User: The target is a HepT-like domain-containing protein from unclassified Caldilineaceae, possibly just one domain of it.

Target: MSANEFEQEVHFGLENLTRVRSNVIHIISQDVDEIVRRSALTYECFGYYNAFEHLILRFIKFLRREKPTGPFSHREALQALDAMVTEYRVTMKPQTLRICLELMAFRHVATKIYGFLIDEAKLAVIVGRIVDSHDSIVSLVEDLLREVLQSNED

Starting binder, a 69-residue minibinder: MTLEEFEKFVDELIQQAKENVEMGMPLDDALADAFLVAGIVYVRNREEIGISADEFEKLFKERAKEILS

This is the structural model for those sequences.
């Protein structure tokens, strides 16, 4: 994969994350039945976490690192993210790292829980985290992309 | 990051782990995830936090006991 193709894929992934956040904000404001709202929000949160992990896997693939597999794949993905951030000297704040862990861990938990198992208060916390942390996630990914592309221009 | 800020961060990680366990995540996995992140942040901020690795491990275990009890 060329650096230009990789850059386009990362930007497309960031657009997807932004679209999902916008959908979450829109759904929160809708006057609909609570079960409908909760189902729609769960779907969008799941989509956000999947899109984020897919972005991390794009970096792993482009940098020709070992892909995470098996039952602890989210932990391996987080370790790979930290290793890439360290290698390329990108600043990652502690709260951003905690948010990345939450995003990766939630995807695996959410696939086992539908509707009635995720209580409204817990879903609201997760929704709030996505809405509030989105800019930090985008900044992290953009910073890493910039440093990776600079290294590959040489 | 000061020791006080780090202790608060560790508490947040353990509280997050507790919530994940309530949603169905195995306790050992949730604590391993929290410890991984706490460890990364500890290493990056070790000089200002000002405690040893052994003291960090003790702190994490004590806070985990307290929050999960």
């Amino acid at each position: 994969m060329s650096a230009n193709e990789f850059e386009q894929e990362v930007h497309f992934g960031l657009e997807n994350l932004t679209r999902v956040r916008s959908n979450v904000i829109h759904i929160i404001s809708q006057d609909v039945d609570e079960i409908v709202r909760r189902s729609a929000l769960t779907y969008e949160c799941f989509g956000y976490y999947n899109a984020f992990e897919h972005l991390i896997l794009r970096f792993i693939k482009f940098l020709r690192r070992e892909k995470p597999t098996g039952p602890f794949s989210h932990r391996e993905a987080l370790q790979a993210l930290d290793a890439m951030v360290t290698e390329y000297r990108v600043t990652m704040k502690p709260q951003t790292l905690r948010i990345c862990l939450e995003l990766m861990a939630f995807r695996h938990v959410a696939t086992k829980i539908y509707g009635f198992l995720i209580d409204e208060a817990k879903l609201a916390v997760i929704v709030g985290r996505i809405v509030d942390s989105h800019d930090s996630i985008v900044s992290l990914v953009e910073d890493l992309l910039r440093e990776v592309l600079q290294s590959n221009e040489d | 990051m000061t020791l006080e800020e780090f202790e608060k961060f560790v508490d947040e990680l353990i509280q997050q782990a507790k919530e994940n366990v309530e949603m169905g995540m195995p306790l050992d996995d949730a604590l391993a995830d929290a410890f991984l992140v706490a460890g990364i942040v500890y290493v990056r901020n070790r000089e200002e936090i000002g405690i040893s690795a052994d003291e960090f491990e003790k702190l994490f275990k004590e806070r985990a006991k307290e929050i999960l009890s």

How does the binder sit?

Advisor: Every structure and outcome here is a computed prediction, not a lab measurement. The binder lays two helices against a mostly helical site. From the first, Phe9, Leu13 and Gln16 meet the target's Arg98, while Met23 reaches toward its Lys122. From the second, Val37, Ile40 and Val41 cover the target's Pro94, Leu97 and Leu101. The binder's Asp29 and Asp33 form salt bridges with target Arg75, and its Arg44 with target Asp82. Each variant is compared with the incumbent, the best design so far.

User: Is the Phe9Ala and Met23Phe variant predicted to bind worse than the starting design?

Advisor: Yes, far worse, with no reliable pose. In the incumbent, Phe9 rests on the target's Pro94, Gln95 and Arg98, and Met23 on its Phe106, Lys122 and Ile126. Alanine may leave a gap, or the rigid new ring may crowd its neighbors; the pair cannot tell us which.

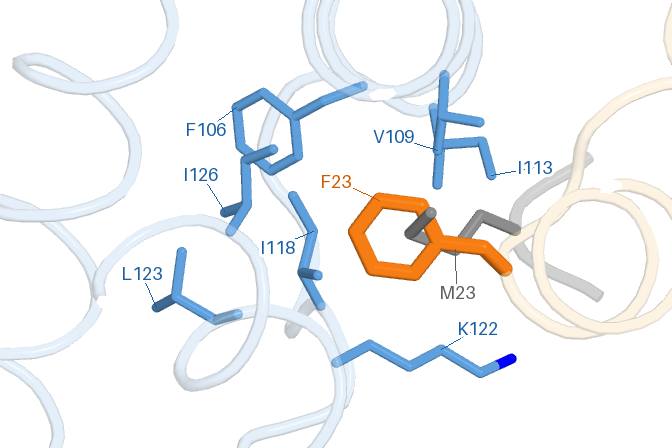
Met23Phe near target Phe106, Lys122 and Ile126, with the old side chain gray, the new one orange and target residues blue. Only one of the repeated predictions is pictured each time, with dashes for its possible hydrogen bonds; a bond that most other predictions lack is treated as absent in the text.

User: Would Phe9Met with Asp29Asn bind more weakly or more strongly?

Advisor: Much more weakly, by prediction, and the model cannot place it with confidence. Methionine lacks the flat ring that lies on target Pro94, and asparagine lacks the charge that pairs with target Arg75. Either loss could matter.

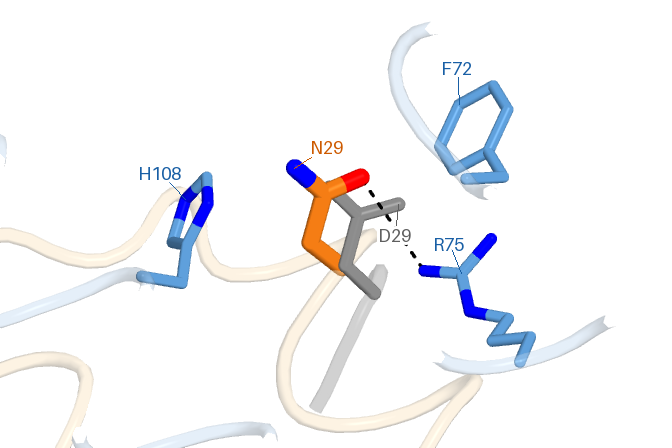
Asp29Asn beside target Phe72, Arg75 and His108.

User: Is Glu22Asp better, worse or the same?

Advisor: About the same in predicted binding, so the incumbent stays. Glu22, on the first helix, only grazes target Lys122. The shorter aspartate makes a backbone hydrogen bond with that lysine, and binder Leu36 picks up target Leu78, to no evident benefit.

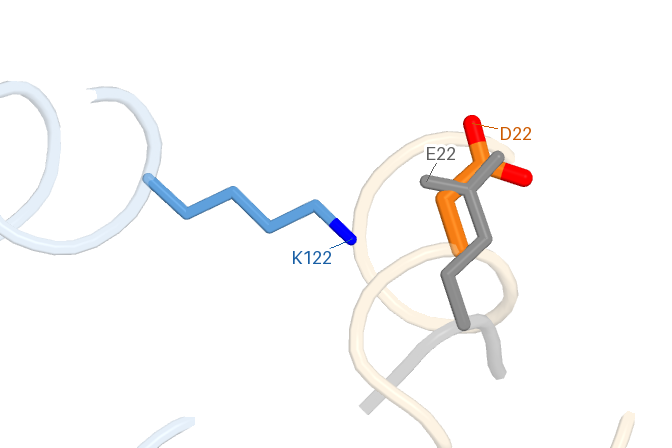
Glu22Asp beside target Lys122.

User: Would Gln16Ile with Leu27Glu compromise the binder's hold?

Advisor: Unlikely; the predicted hold tightens greatly, and this becomes the incumbent. Gln16 hydrogen-bonds to the target's Arg98 and Glu102, whereas isoleucine packs against both and against Leu101. Binder Leu13 also reaches that leucine, and Glu12 trades target Gln95 for a salt bridge with Arg98. Position 27 has no lasting target contact either way. A better hydrophobic fit at 16 is plausible, though the swaps come together.

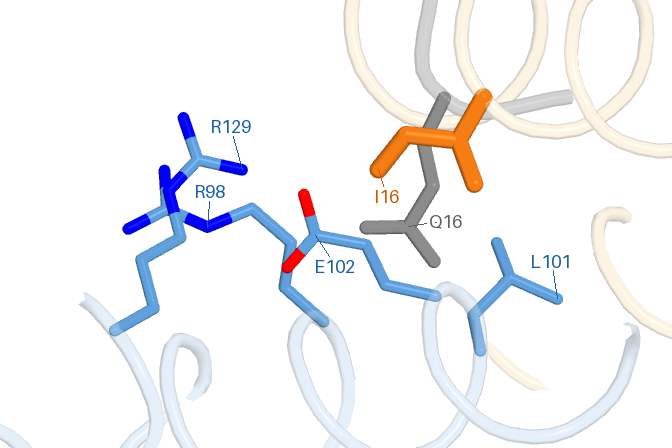
Gln16Ile among target Arg98, Leu101 and Glu102.

User: Is a variant with Glu12Tyr, Glu19Tyr, Asp33Tyr and Arg44Ile worse than the incumbent?

Advisor: Yes, it is predicted to be far worse and finds no dependable pose. The original residues form salt bridges: Glu12 with the target's Arg98, Glu19 with its Lys122, Asp33 with its Arg75 and Arg107, and Arg44 with its Asp82. Uncharged replacements cannot keep these, though no single swap can be blamed.

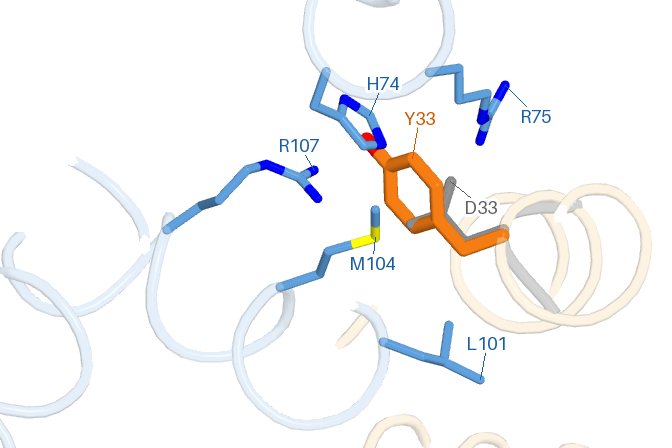
Asp33Tyr near target His74, Arg75 and Arg107, with the variant laid onto the earlier design's pose.

User: Would Phe9Tyr, Glu19Ser, Asn20Ser and Met25Arg together weaken or strengthen binding?

Advisor: Strengthen it, the model suggests, making this the incumbent. Tyr9 keeps a ring on target Pro94 and adds a hydrogen bond to its backbone. Arg25, in the loop, packs and hydrogen-bonds with target His108, despite the like charge of target Arg75 nearby. The serines make only faint contact, giving up Glu19's bridge to target Lys122 and Asn20's hydrogen bond to the backbone of target Leu101. Binder Glu22 takes over the lysine. The credit belongs to the set.

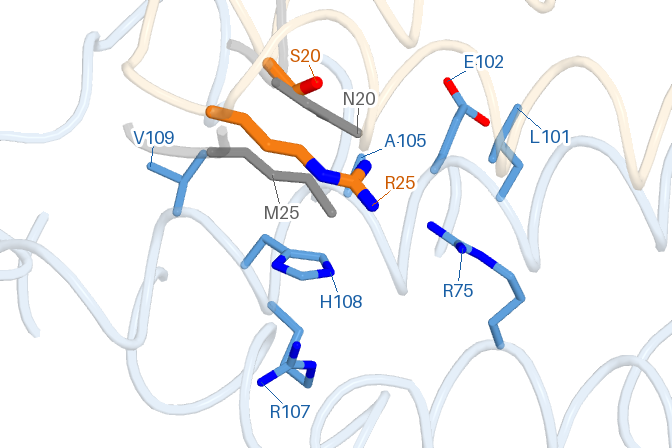
Met25Arg and Asn20Ser near target Arg75, Ala105, His108 and Val109.

User: How does Ile16Glu with Asp33Asn compare: better, worse or the same?

Advisor: Far worse in the prediction, which settles on no trustworthy pose. Glutamate puts a negative charge where Ile16 meets the target's oily Leu101 and acidic Glu102. Asparagine cannot maintain Asp33's salt bridge to target Arg75. Both seem unfavorable, but their shares are unknown.

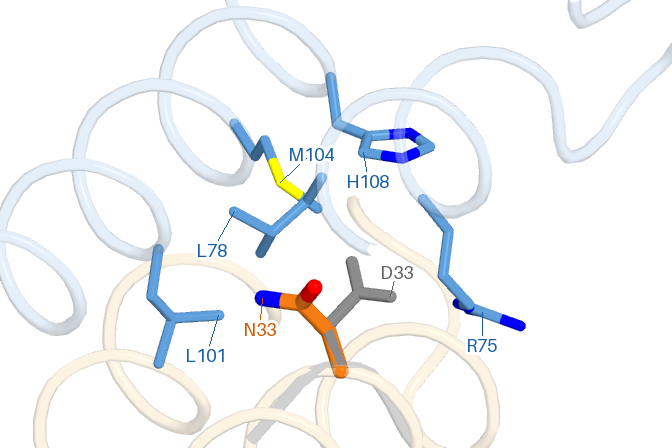
Asp33Asn near target Arg75 and Met104, with the variant laid onto the earlier design's pose.

User: Is Val43Asn likely to loosen the hold?

Advisor: No, the modelled hold tightens, and this is the new incumbent. Neither valine nor asparagine at this second-helix position keeps in touch with the target, so the contacts do not explain the gain.

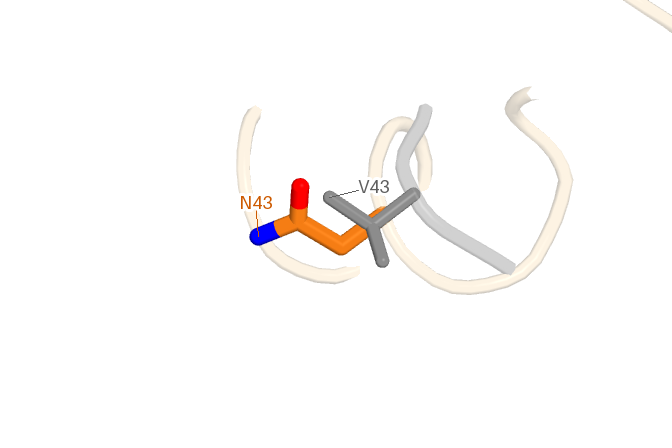
Val43Asn, with no target residue close enough to be drawn.

User: Does Arg25Asn with Ile40Met bind worse than the incumbent?

Advisor: No, it is predicted to be equivalent, and neither swap is kept. Asn25 still touches target His108, without the like charge near Arg75. Met40 retains isoleucine's contacts with the target's Asp82 and Leu97 and extends to Leu78 and Gln79. Binder Asp29 loses its salt bridge, however, so gains and losses may cancel.

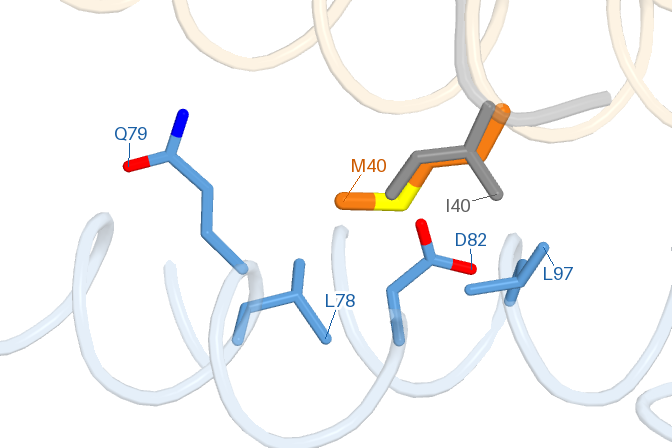
Ile40Met among target Leu78, Gln79, Asp82 and Leu97.

User: Would Ser20Leu bind more weakly or more strongly?

Advisor: Far more weakly, according to the model. Ser20 just brushes the target's Ala105 and Val109. Leucine presses against Ala105, while binder Glu22 stops packing on target Lys122. Since earlier incumbents accommodate asparagine, this spot may suit a modest polar side chain and lack room for a bulkier, oily one.

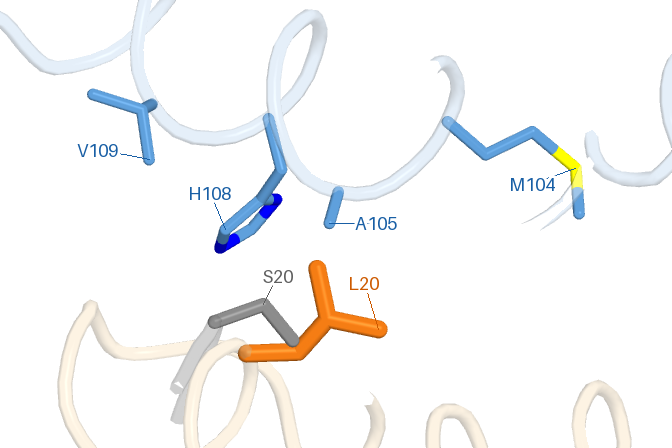
Ser20Leu beside target Ala105 and Val109.

User: Is Ile16Leu better, worse or the same?

Advisor: Worse, as predicted. Isoleucine touches the target's Arg98, Leu101 and Glu102, but leucine keeps only Glu102. The two are the same size and similarly hydrophobic, so shape probably matters: isoleucine branches nearer the backbone, which seems to fill this spot better.

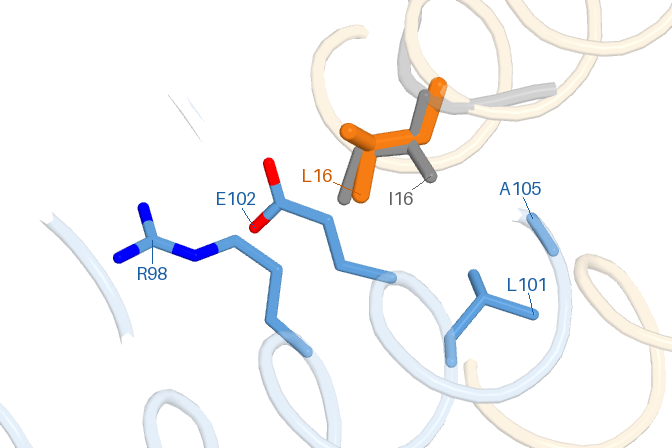
Ile16Leu among target Arg98, Leu101 and Glu102.

User: Would Tyr9Leu compromise the hold?

Advisor: Yes, the computed hold is far weaker. Tyrosine lies on target Pro94 and hydrogen-bonds to its backbone, while leucine hardly reaches it. Phenylalanine serves in earlier incumbents without that bond, so the missing aromatic ring is the likelier cause.

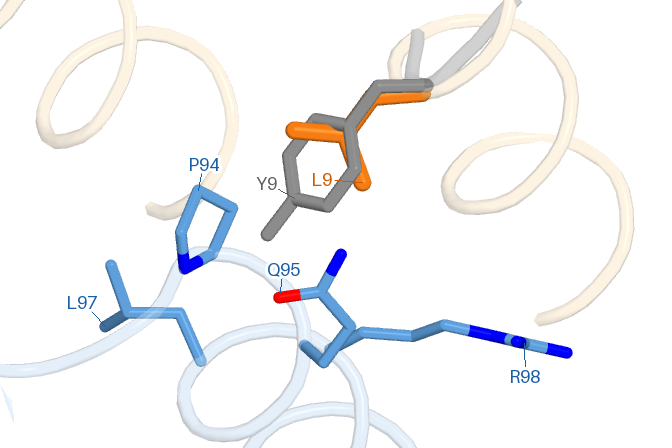
Tyr9Leu near target Pro94 and Arg98.

User: Is Met23Leu with Pro26Glu worse than the incumbent?

Advisor: No, predicted binding is level, so the incumbent stands. Leucine rests on the target's Val109 and Lys122 just as methionine does, suggesting that either nonpolar chain will do. Loop position 26 makes no regular target contact with either residue.

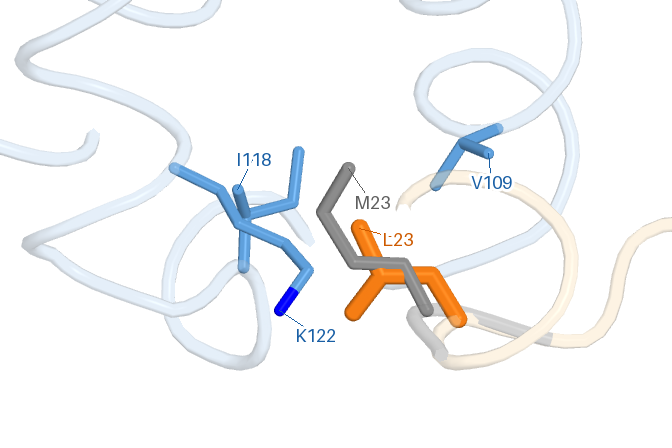
Met23Leu beside target Val109, Ile118 and Lys122.

User: Would Glu22Ala with Arg44Gln weaken binding or strengthen it?

Advisor: Probably neither; the prediction is roughly equal, and the incumbent remains. Alanine gives up the salt bridge to target Lys122, and glutamine the one to target Asp82. Gln44 does preserve the hydrogen bond to the backbone of target Met92. Both bridges look dispensable, perhaps because water competes for charges at the edge of an interface.

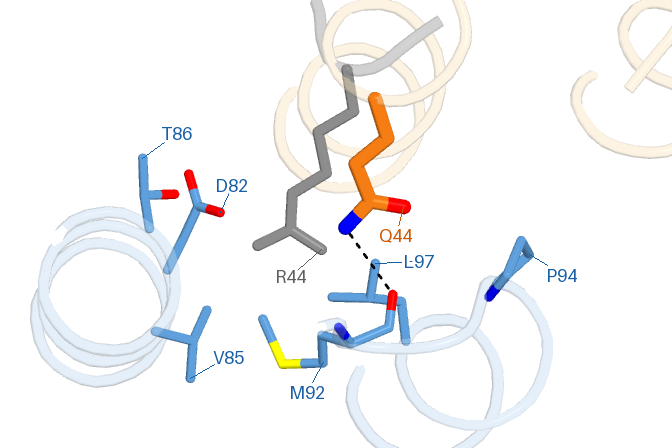
Arg44Gln near target Asp82 and Met92.

User: Does Tyr9Glu come out better, worse or the same?

Advisor: Far worse in modelled binding. Glutamate forms a salt bridge with target Arg98 but abandons both the packing and the hydrogen bond at Pro94. Binder Val41 loses that proline too. A new charge pair apparently cannot replace a ring covering this patch.

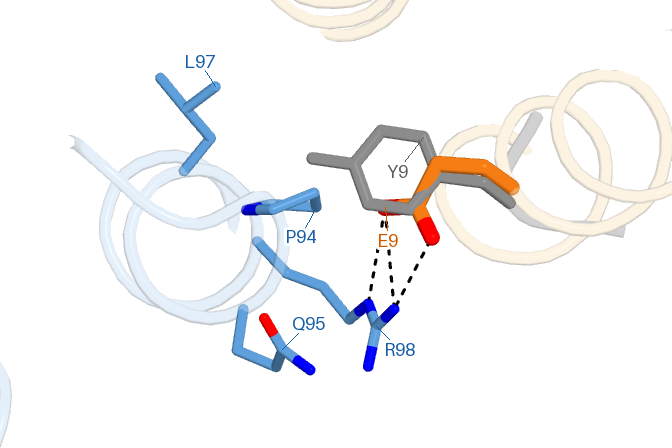
Tyr9Glu near target Pro94 and Arg98.

User: Would Glu12Gln, Glu22Asp, Asp33Ala and Arg44Asp together compromise the hold?

Advisor: Yes, severely by prediction, and the binder adopts a different pose. The old salt bridges at these positions, to the target's Arg98, Lys122, Arg75 and Asp82, are gone. Gln12 now meets the target's Val32, Asp33 and Val36, Ala33 its Tyr43, and Asp44 its Tyr114, while Asp22 has no stable partner. In the old pose, Asp44 would face the like charge of target Asp82, which may contribute to the move.

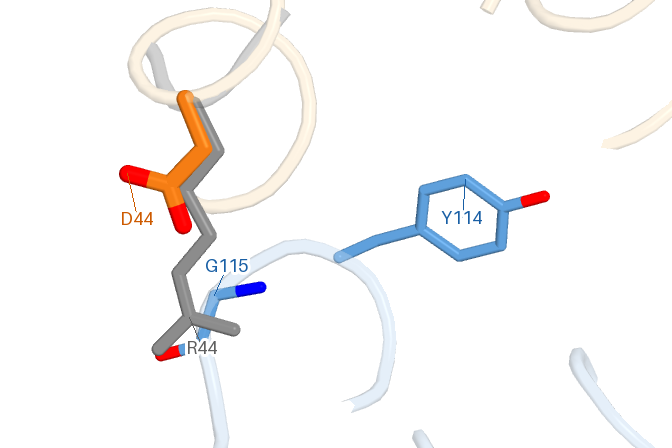
Arg44Asp near target Tyr114 and Gly115, with the old binder laid onto the new pose.

User: Which design is best overall?

Advisor: The incumbent carrying Phe9Tyr, Gln16Ile, Glu19Ser, Asn20Ser, Met25Arg, Leu27Glu and Val43Asn. It is predicted to bind far better than the start, with a confidently modelled interface.

Final binder: MTLEEFEKYVDELIQIAKSSVEMGRPEDDALADAFLVAGIVYNRNREEIGISADEFEKLFKERAKEILS

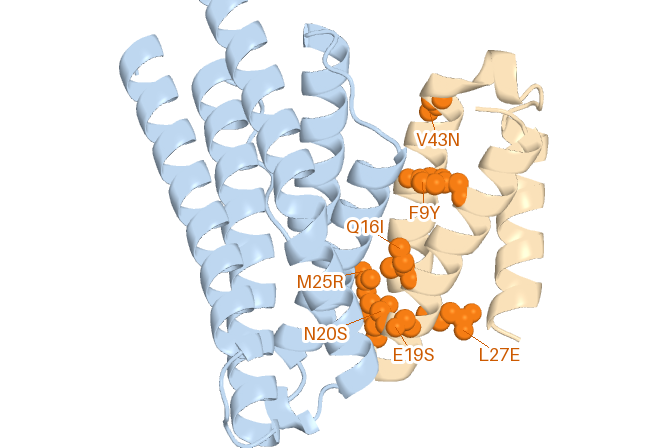
The whole final complex, with the target pale blue, the binder pale orange and side chains that differ from the start as orange spheres.

User: What does this target want from a binder?

Advisor: The predictions favor an aromatic ring at binder position 9, over target Pro94, isoleucine at 16, against target Arg98, Leu101 and Glu102, and a small polar residue at 20. The binder's Leu13, Leu36, Val37, Ile40 and Val41 supply the surrounding nonpolar surface, though only position 40 is varied. Methionine or leucine suits 23, and asparagine beats valine at 43 for reasons unseen.

Acids at binder positions 12 and 33, facing target Arg98 and Arg75, look worth keeping, although they only ever change alongside other swaps. The charges at 22, 25 and 44 appear optional, with glutamine an acceptable substitute at 44. The predictions argue against leucine or glutamate at 9, leucine at 16 or 20, and stripping out the salt bridges wholesale.